# Tuning a minibinder against an ASCH domain

The target is an ASCH domain-containing protein from Alphaproteobacteria, possibly just one domain of it.

Target sequence: MYRKFDLTNEHLKFLVKFSDKMNFQVDANFKIRCIGWNQEVSKKILFYIVNNEKVGTYSLPWLHERYPWSKSNIGDYILHVDFKGKPFAIVQIIKLELLCFKDITQNHTNFDGPPVRDINIWKKLHQEYWSRELKAINKKTTPEMPVVIEEFKCIFFIEDDLSDENSKKE

Starting binder, 78 residues: SEDDEGLTMDERMIKKIRKYSGLLSDFLKEEEEEIKNAPGGKLTIPEAERHVRDIRLVAPVVLQFLIADLIQVVEESK

Modelled complex:
């Protein structure tokens, strides 16, 4: 999530395909994100998003100033890219919840992809992940740290591209 | 950014404006060529409406990203 991606012509062409298939809101707010720490993980996460198996994303308000694309509002569009920045899907943010890390429950982690939904797995992985990212601002994870839970729906993807990628991965 | 090492705030702002101006110009040139090469030798009304819709989506998105990058340049220079 914390890698910056520049807007490219390839992204604009993807947005045009989106506008061909969907009514869009004038003045739509877009952000570009990649989730996952390598190419293989990022592709699996994209697969979960387009199959509605991952419908939530989690961010730290402590990191929003440094990484503004990690902050979103209800109604925002997220252009999800793969690890190389290739556009794959558009999701829309539909709900936000703010709570302490210690207060995250299984119901909250159920929004994540199948391999990490178990709350003990989810908390261990995210604590490790955020411990690394928080070093950039000289902070450590704490039970009381604020977490924003973003619920979203996938509203656009191109099936032919995903079919080709799935065939190669299998 | 490593690409911005040694650049002044002014130089970084100019670089951002040039980048997004170029991106939008390239998009609009592609739209122009599509209009010139319309199937059947002229646009239909639905085709013209699609070009307007596409420009109406893309131009604000490019400007949104430009503005965000310019704000970031200013913040990094404080």
């Amino acid at each position: 999530m914390y890698r910056k991606f520049d807007l490219t012509n390839e992204h604009l062409k993807f947005l045009v395909k989106f506008s061909d298939k969907m009514n869009f809101q004038v003045d739509a707010n877009f952000k570009i994100r990649c989730i996952g720490w390598n190419q293989e993980v990022s592709k699996k996460i994209l697969f979960y998003i387009v199959n509605n198996e991952k419908v939530g994303t989690y961010s730290l308000p402590w990191l929003h100033e440094r990484y503004p694309w990690s902050k979103s509002n209800i109604g925002d569009y997220i252009l999800h890219v793969d690890f190389k920045g290739k556009p794959f899907a558009i999701v829309q943010i539909i709900k936000l919840e703010l709570l302490c890390f210690k207060d995250i429950t299984q119901n909250h982690t159920n929004f994540d992809g199948p391999p990490v939904r178990d709350i003990n797995i989810w908390k261990k992985l995210h604590q490790e992940y955020w411990s690394r990212e928080l070093k950039a601002i000289n902070k450590k994870t704490t039970p009381e740290m604020p977490v924003v839970i973003e619920e979203f729906k996938c509203i656009f993807f191109i099936e032919d591209d995903l079919s080709d990628e799935n065939s190669k991965k299998e | 950014s490593e690409d911005d090492e040694g650049l002044t705030m002014d130089e970084r702002m100019i670089k951002k404006i040039r980048k997004y101006s170029g991106l939008l110009s390239d998009f609009l040139k592609e739209e122009e060529e599509e209009i010139k090469n319309a199937p059947g030798g002229k646009l239909t009304i639905p085709e013209a409406e699609r070009h307007v819709r596409d420009i109406r989506l893309v131009a604000p998105v490019v400007l949104q990203f430009l503005i965000a990058d310019l704000i970031q340049v200013v913040e990094e220079s404080k």

The site lies near the target's N-terminus. It takes in a loop with K4, D6 and L7, a helical stretch from N9 to D20, another loop, and a strand from F30 to I32. The binder meets it with two helices.

All structures and outcomes here come from modelling, without experimental testing. Each trial is compared with the reference, the best design so far, which begins as the starting binder.

## Trial 1: A to G at position 59

Problem: Summarise the binding consequence of A to G at position 59.

Solution: Predicted binding is essentially unaltered. Neither residue at this helix 2 position keeps contact with the target, so the lost methyl group seems to matter little. The reference stays.

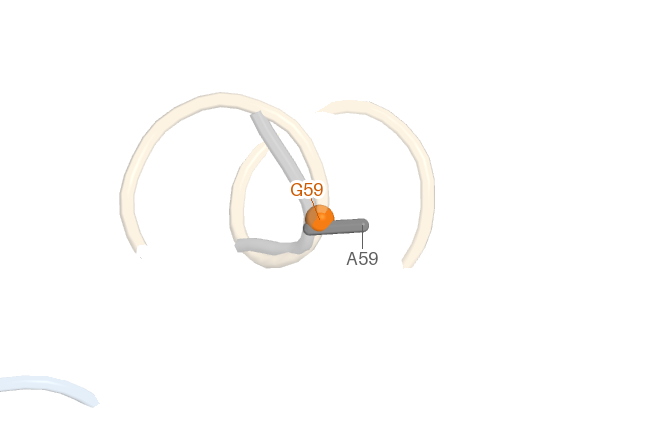
A to G at position 59, old side chain in gray and new in orange; target residues would be blue, but none is near enough to draw. Each close-up shows one of several predicted models, with close polar atoms joined by dashes; the text goes by what most predictions agree on, which may be fewer bonds.

## Trial 2: F to Y at position 65

Problem: Judge F to Y at position 65: does binding drop?

Solution: Yes, it is predicted to drop sharply. F65, on helix 2, nestles against the target's hydrophobic L7, F30 and I32. Tyrosine hydrogen-bonds to the backbone of F30 and I32 but stops packing against F30, and the binder's Q64 loses its own backbone bond there. The new bonds probably cannot repay the cost of burying a hydroxyl. F65 stays.

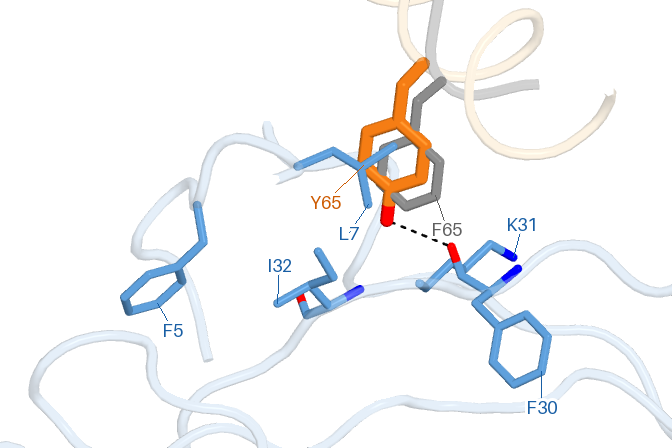
F to Y at position 65, with target F5, L7, F30, K31 and I32.

## Trial 3: R to H at position 53

Problem: What's the likely effect of R to H at position 53?

Solution: Likely no real change in predicted binding. R53, on helix 2, reaches the target's S19, D20 and F24 and forms a salt bridge with D20. Histidine only rests against S19, which suggests the bridge is dispensable. R53 is kept.

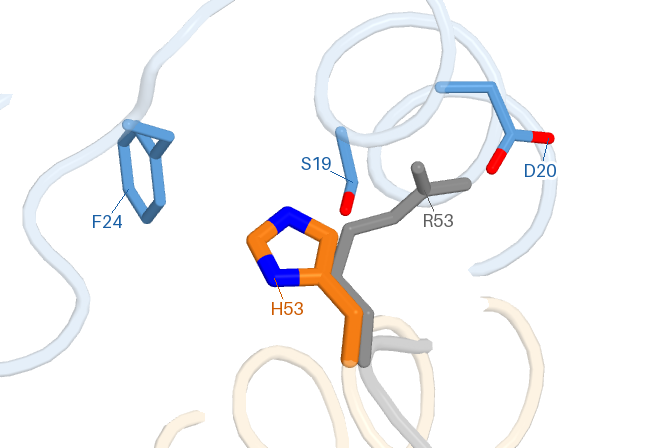
R to H at position 53, with target S19, D20 and F24.

## Trial 4: Q to D at position 64

Problem: With Q to D at position 64, would the complex be more or less stable?

Solution: About equally stable, in the model. Q64, on helix 2, leans on the target's N29 and hydrogen-bonds to the F30 backbone. The shorter aspartate holds neither contact, so both appear to add little. The reference stands.

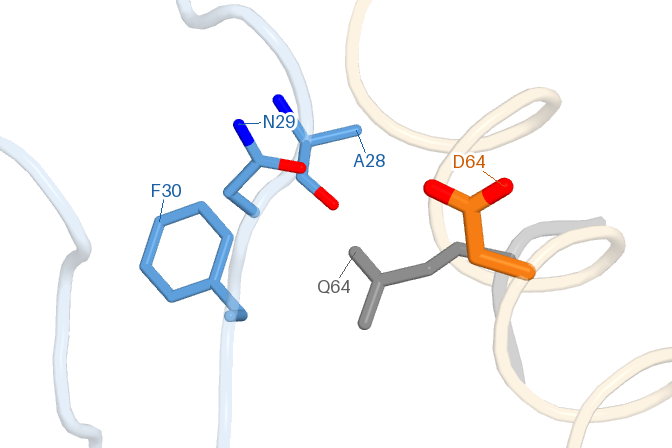
Q to D at position 64, with target A28, N29 and F30.

## Trial 5: R to Y at position 56

Problem: Sum up what R to Y at position 56 does to binding.

Solution: Computed binding is much the same. R56, on helix 2, lies against the target's V26, while tyrosine just grazes it. A snug fit here seems optional. R56 remains.

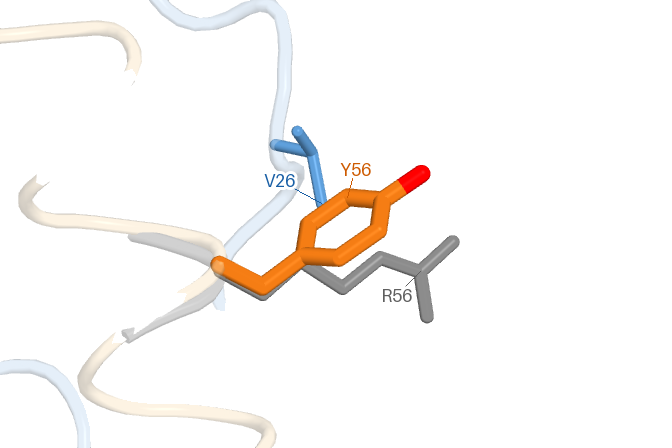
R to Y at position 56, with target V26.

## Trial 6: Q to E at position 72

Problem: Does binding drop with Q to E at position 72?

Solution: No, it is expected to hold steady. Q72, on helix 2, brushes the target's R66 and P68, whereas glutamate forms a salt bridge with its K4. Water may weaken a charge pair at the edge of the site. The change is not kept.

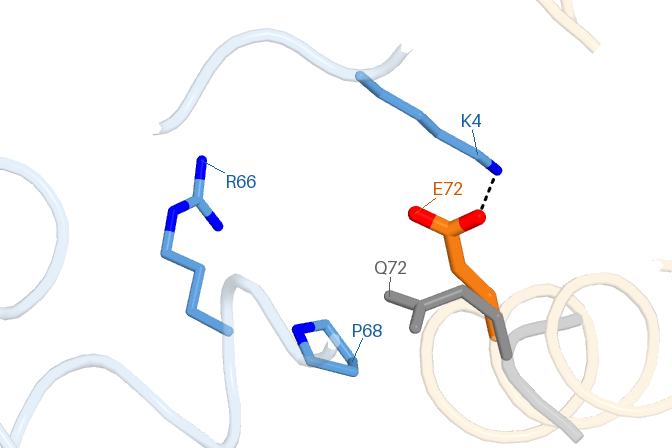
Q to E at position 72, with target K4, R66 and P68.

## Trial 7: R to P at position 56

Problem: What is R to P at position 56 likely to do?

Solution: A loss in binding is predicted. Contact with the target's V26 fades, but that also happens with the tolerated tyrosine. The likelier cause is the backbone: proline lacks the amide hydrogen that helical bonding needs, and may distort helix 2. R56 stays.

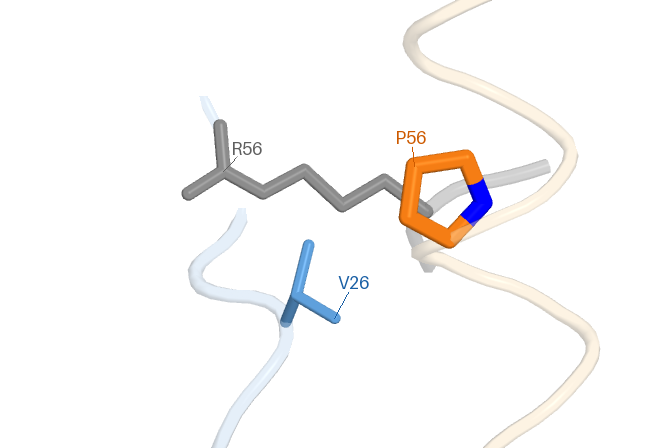
R to P at position 56, with target V26.

## Trial 8: F to L at position 65

Problem: Would F to L at position 65 make the complex more or less stable?

Solution: Much less stable, by prediction. The model finds no convincing bound arrangement, so leucine's contacts cannot be read. It is hydrophobic but smaller than phenylalanine, and may underfill the space among the target's L7, F30 and I32. Together with tyrosine, this points to a need for a nonpolar ring. F65 is retained.

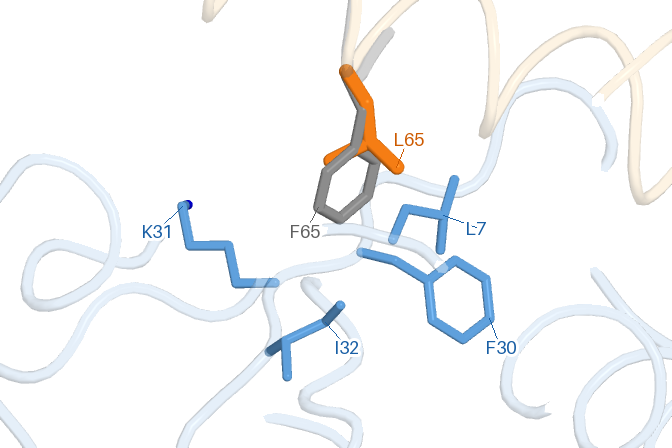
F to L at position 65, laid onto the earlier design's pose, with target L7, F30, K31 and I32.

## Trial 9: F to L at position 27

Problem: Summarise the consequence for binding of F to L at position 27.

Solution: Modelled binding is about the same. F27, on helix 1, covers the target's V16, and leucine gives up that contact. The binder's R50 and L57 pick up contacts with target D20 and S19, perhaps compensating. The reference is unchanged.

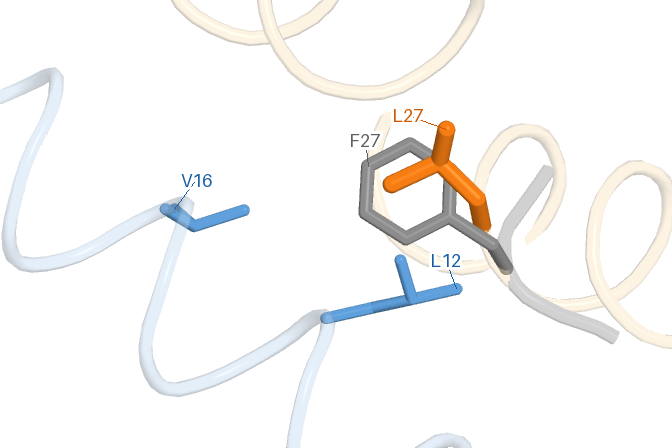
F to L at position 27, with target L12 and V16.

## Trial 10: F to H at position 27

Problem: Judge F to H at position 27: does binding fall?

Solution: No, it holds steady in the prediction. The smaller, more polar ring only skims the target's V16. As with leucine, phenylalanine seems replaceable here, though F27 stays.

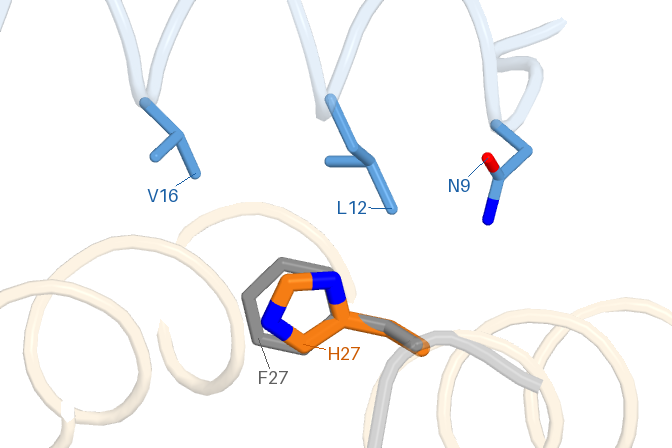
F to H at position 27, with target N9, L12 and V16.

## Trial 11: V to Y at position 58

Problem: What's the likely effect of V to Y at position 58?

Solution: A large predicted loss in binding. V58, on helix 2, fits against the target's L12. Tyrosine makes only glancing contact with L12 and V16, while the binder's F27 and V62 gain partners. The ring is probably too bulky, forcing its neighbours to rearrange. V58 stays.

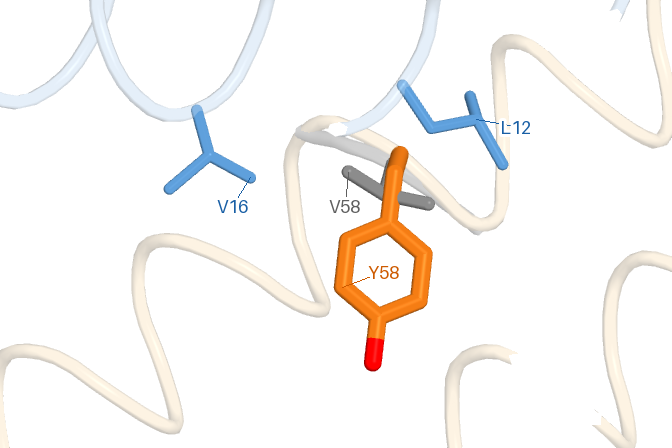
V to Y at position 58, with target L12 and V16.

## Trial 12: K to Y at position 19

Problem: If K to Y at position 19 went in, would the complex be more or less stable?

Solution: More stable, according to the model. K19, on helix 1, forms a salt bridge with the target's D6. Tyrosine still lies against D6 but trades the bridge for a hydrogen bond to the backbone of target L7. A rigid ring anchored to the backbone may hold this loop better than a flexible lysine. The binder's L57 also moves from target F24 to V26. This design becomes the reference.

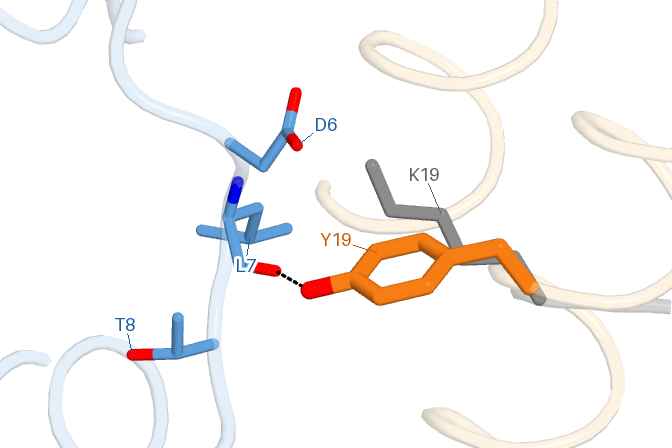
K to Y at position 19, with target D6, L7 and T8.

## Trial 13: Q to E at position 64

Problem: Sum up the effect on binding of Q to E at position 64.

Solution: Predicted binding hardly moves. Glutamate keeps a faint touch on the target's N29 and, lacking glutamine's side-chain hydrogen donor, loses the bond to the F30 backbone. As with aspartate, that bond seems expendable. Q64 stays.

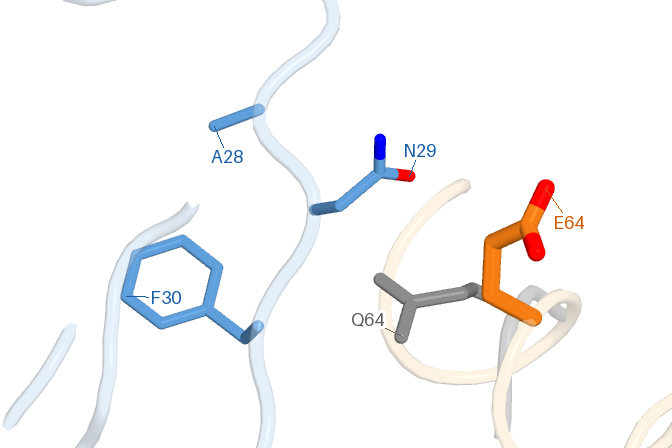
Q to E at position 64, with target A28, N29 and F30.

## Trial 14: R to Y at position 53

Problem: Does binding drop with R to Y at position 53?

Solution: Yes, the model has it dropping steeply. Tyrosine swaps the salt bridge with target D20 for a hydrogen bond and presses on V16. The binder shifts, and its L23 leaves the target's T8 and N9. Histidine lost the bridge without penalty, so the larger ring unseating the binder is the more plausible cause. The change is discarded.

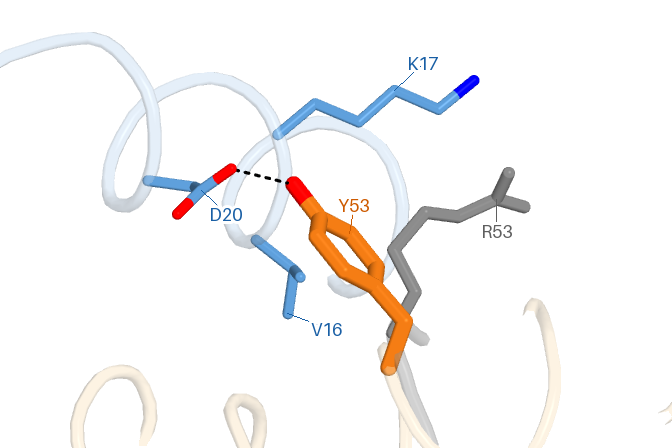
R to Y at position 53, the old binder laid onto the new pose, with target V16, K17 and D20.

## Trial 15: D to S at position 54

Problem: What is D to S at position 54 likely to do?

Solution: Likely little to predicted binding. Both residues sit on helix 2 against the target's V16. Serine removes a negative charge near target D20, but the binder's R53 loses its bridge to D20, so the effects may cancel. D54 stays.

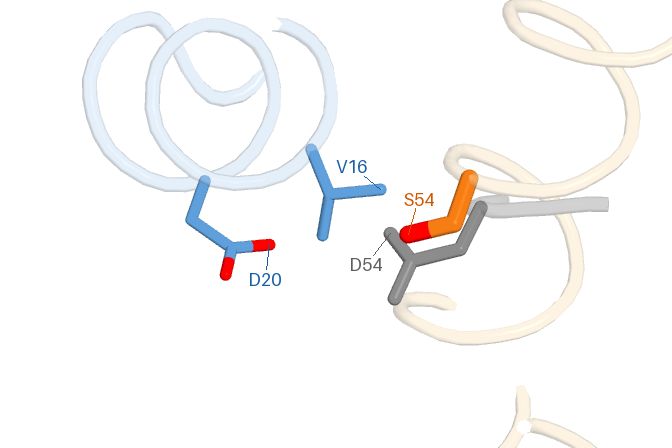
D to S at position 54, with target V16 and D20.

## Trial 16: D to R at position 54

Problem: Would D to R at position 54 leave the complex more or less stable?

Solution: More stable, as computed. Arginine keeps the contact with target V16 and takes over the D20 salt bridge from the binder's R53, while binder L57 gains contact with target F30. Since serine brings no gain, a long, positive side chain probably matters more than simply removing the acid. This design, which also carries Y19, becomes the reference.

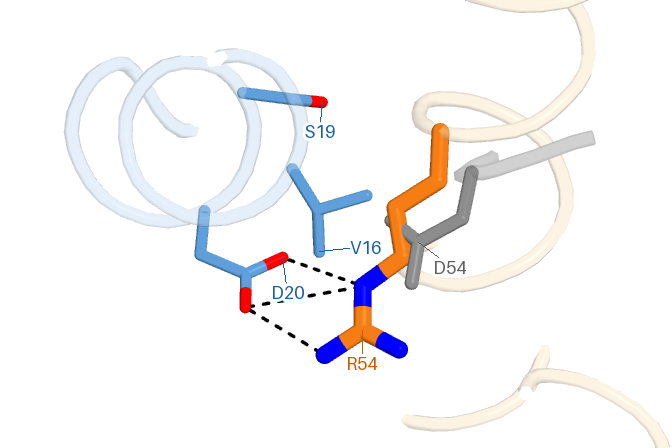
D to R at position 54, with target V16, S19 and D20.

## Trial 17: R to L at position 53

Problem: Summarise the binding consequence of R to L at position 53.

Solution: Expected binding is essentially unaltered. In this reference R53 lies along the target's N23, F24 and Q25, and leucine does the same. With R54 now pairing with target D20, a charge here seems unnecessary. The reference stands.

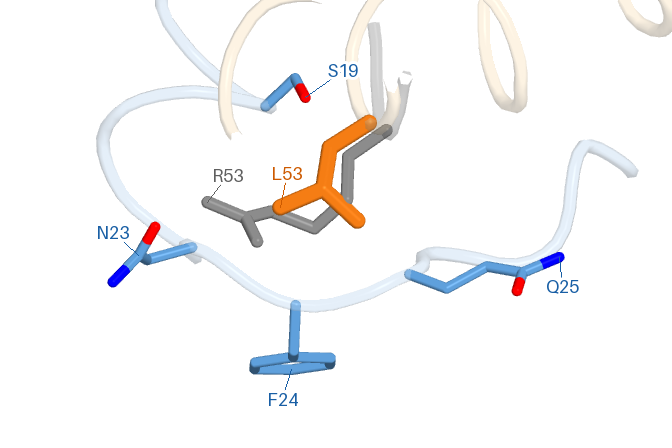
R to L at position 53, with target S19, N23, F24 and Q25.

## The resulting design

The best design comes from trial 16 and carries K to Y at position 19 and D to R at position 54. Its predicted binding is far better than the starting binder's, and its interface is modelled with confidence.

Final sequence: SEDDEGLTMDERMIKKIRYYSGLLSDFLKEEEEEIKNAPGGKLTIPEAERHVRRIRLVAPVVLQFLIADLIQVVEESK

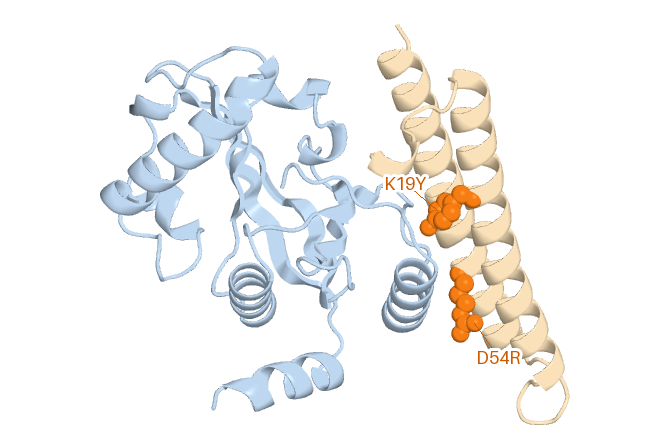
The whole final complex, target pale blue and binder pale orange, with side chains that differ from the start as orange spheres.

## What this target wants

The predictions favor a closely fitted hydrophobic core: phenylalanine at binder position 65, by the target's L7 and I32, and a compact valine at 58, against its L12. The binder's L23, L57, V61 and V62 complete that core, though no trial varies them.

Around it, they favor tyrosine at binder position 19, bonding to the target's L7 backbone, and arginine at 54, spanning the target's V16 and D20. Binder positions 27, 59, 64 and 72 tolerate the changes tried, as do 53 with histidine or leucine and 56 with tyrosine.

The predictions argue against tyrosine or leucine at binder position 65, tyrosine at 53 or 58, and proline at 56. On this surface, an added hydrogen bond does not appear to make up for a disturbed fit.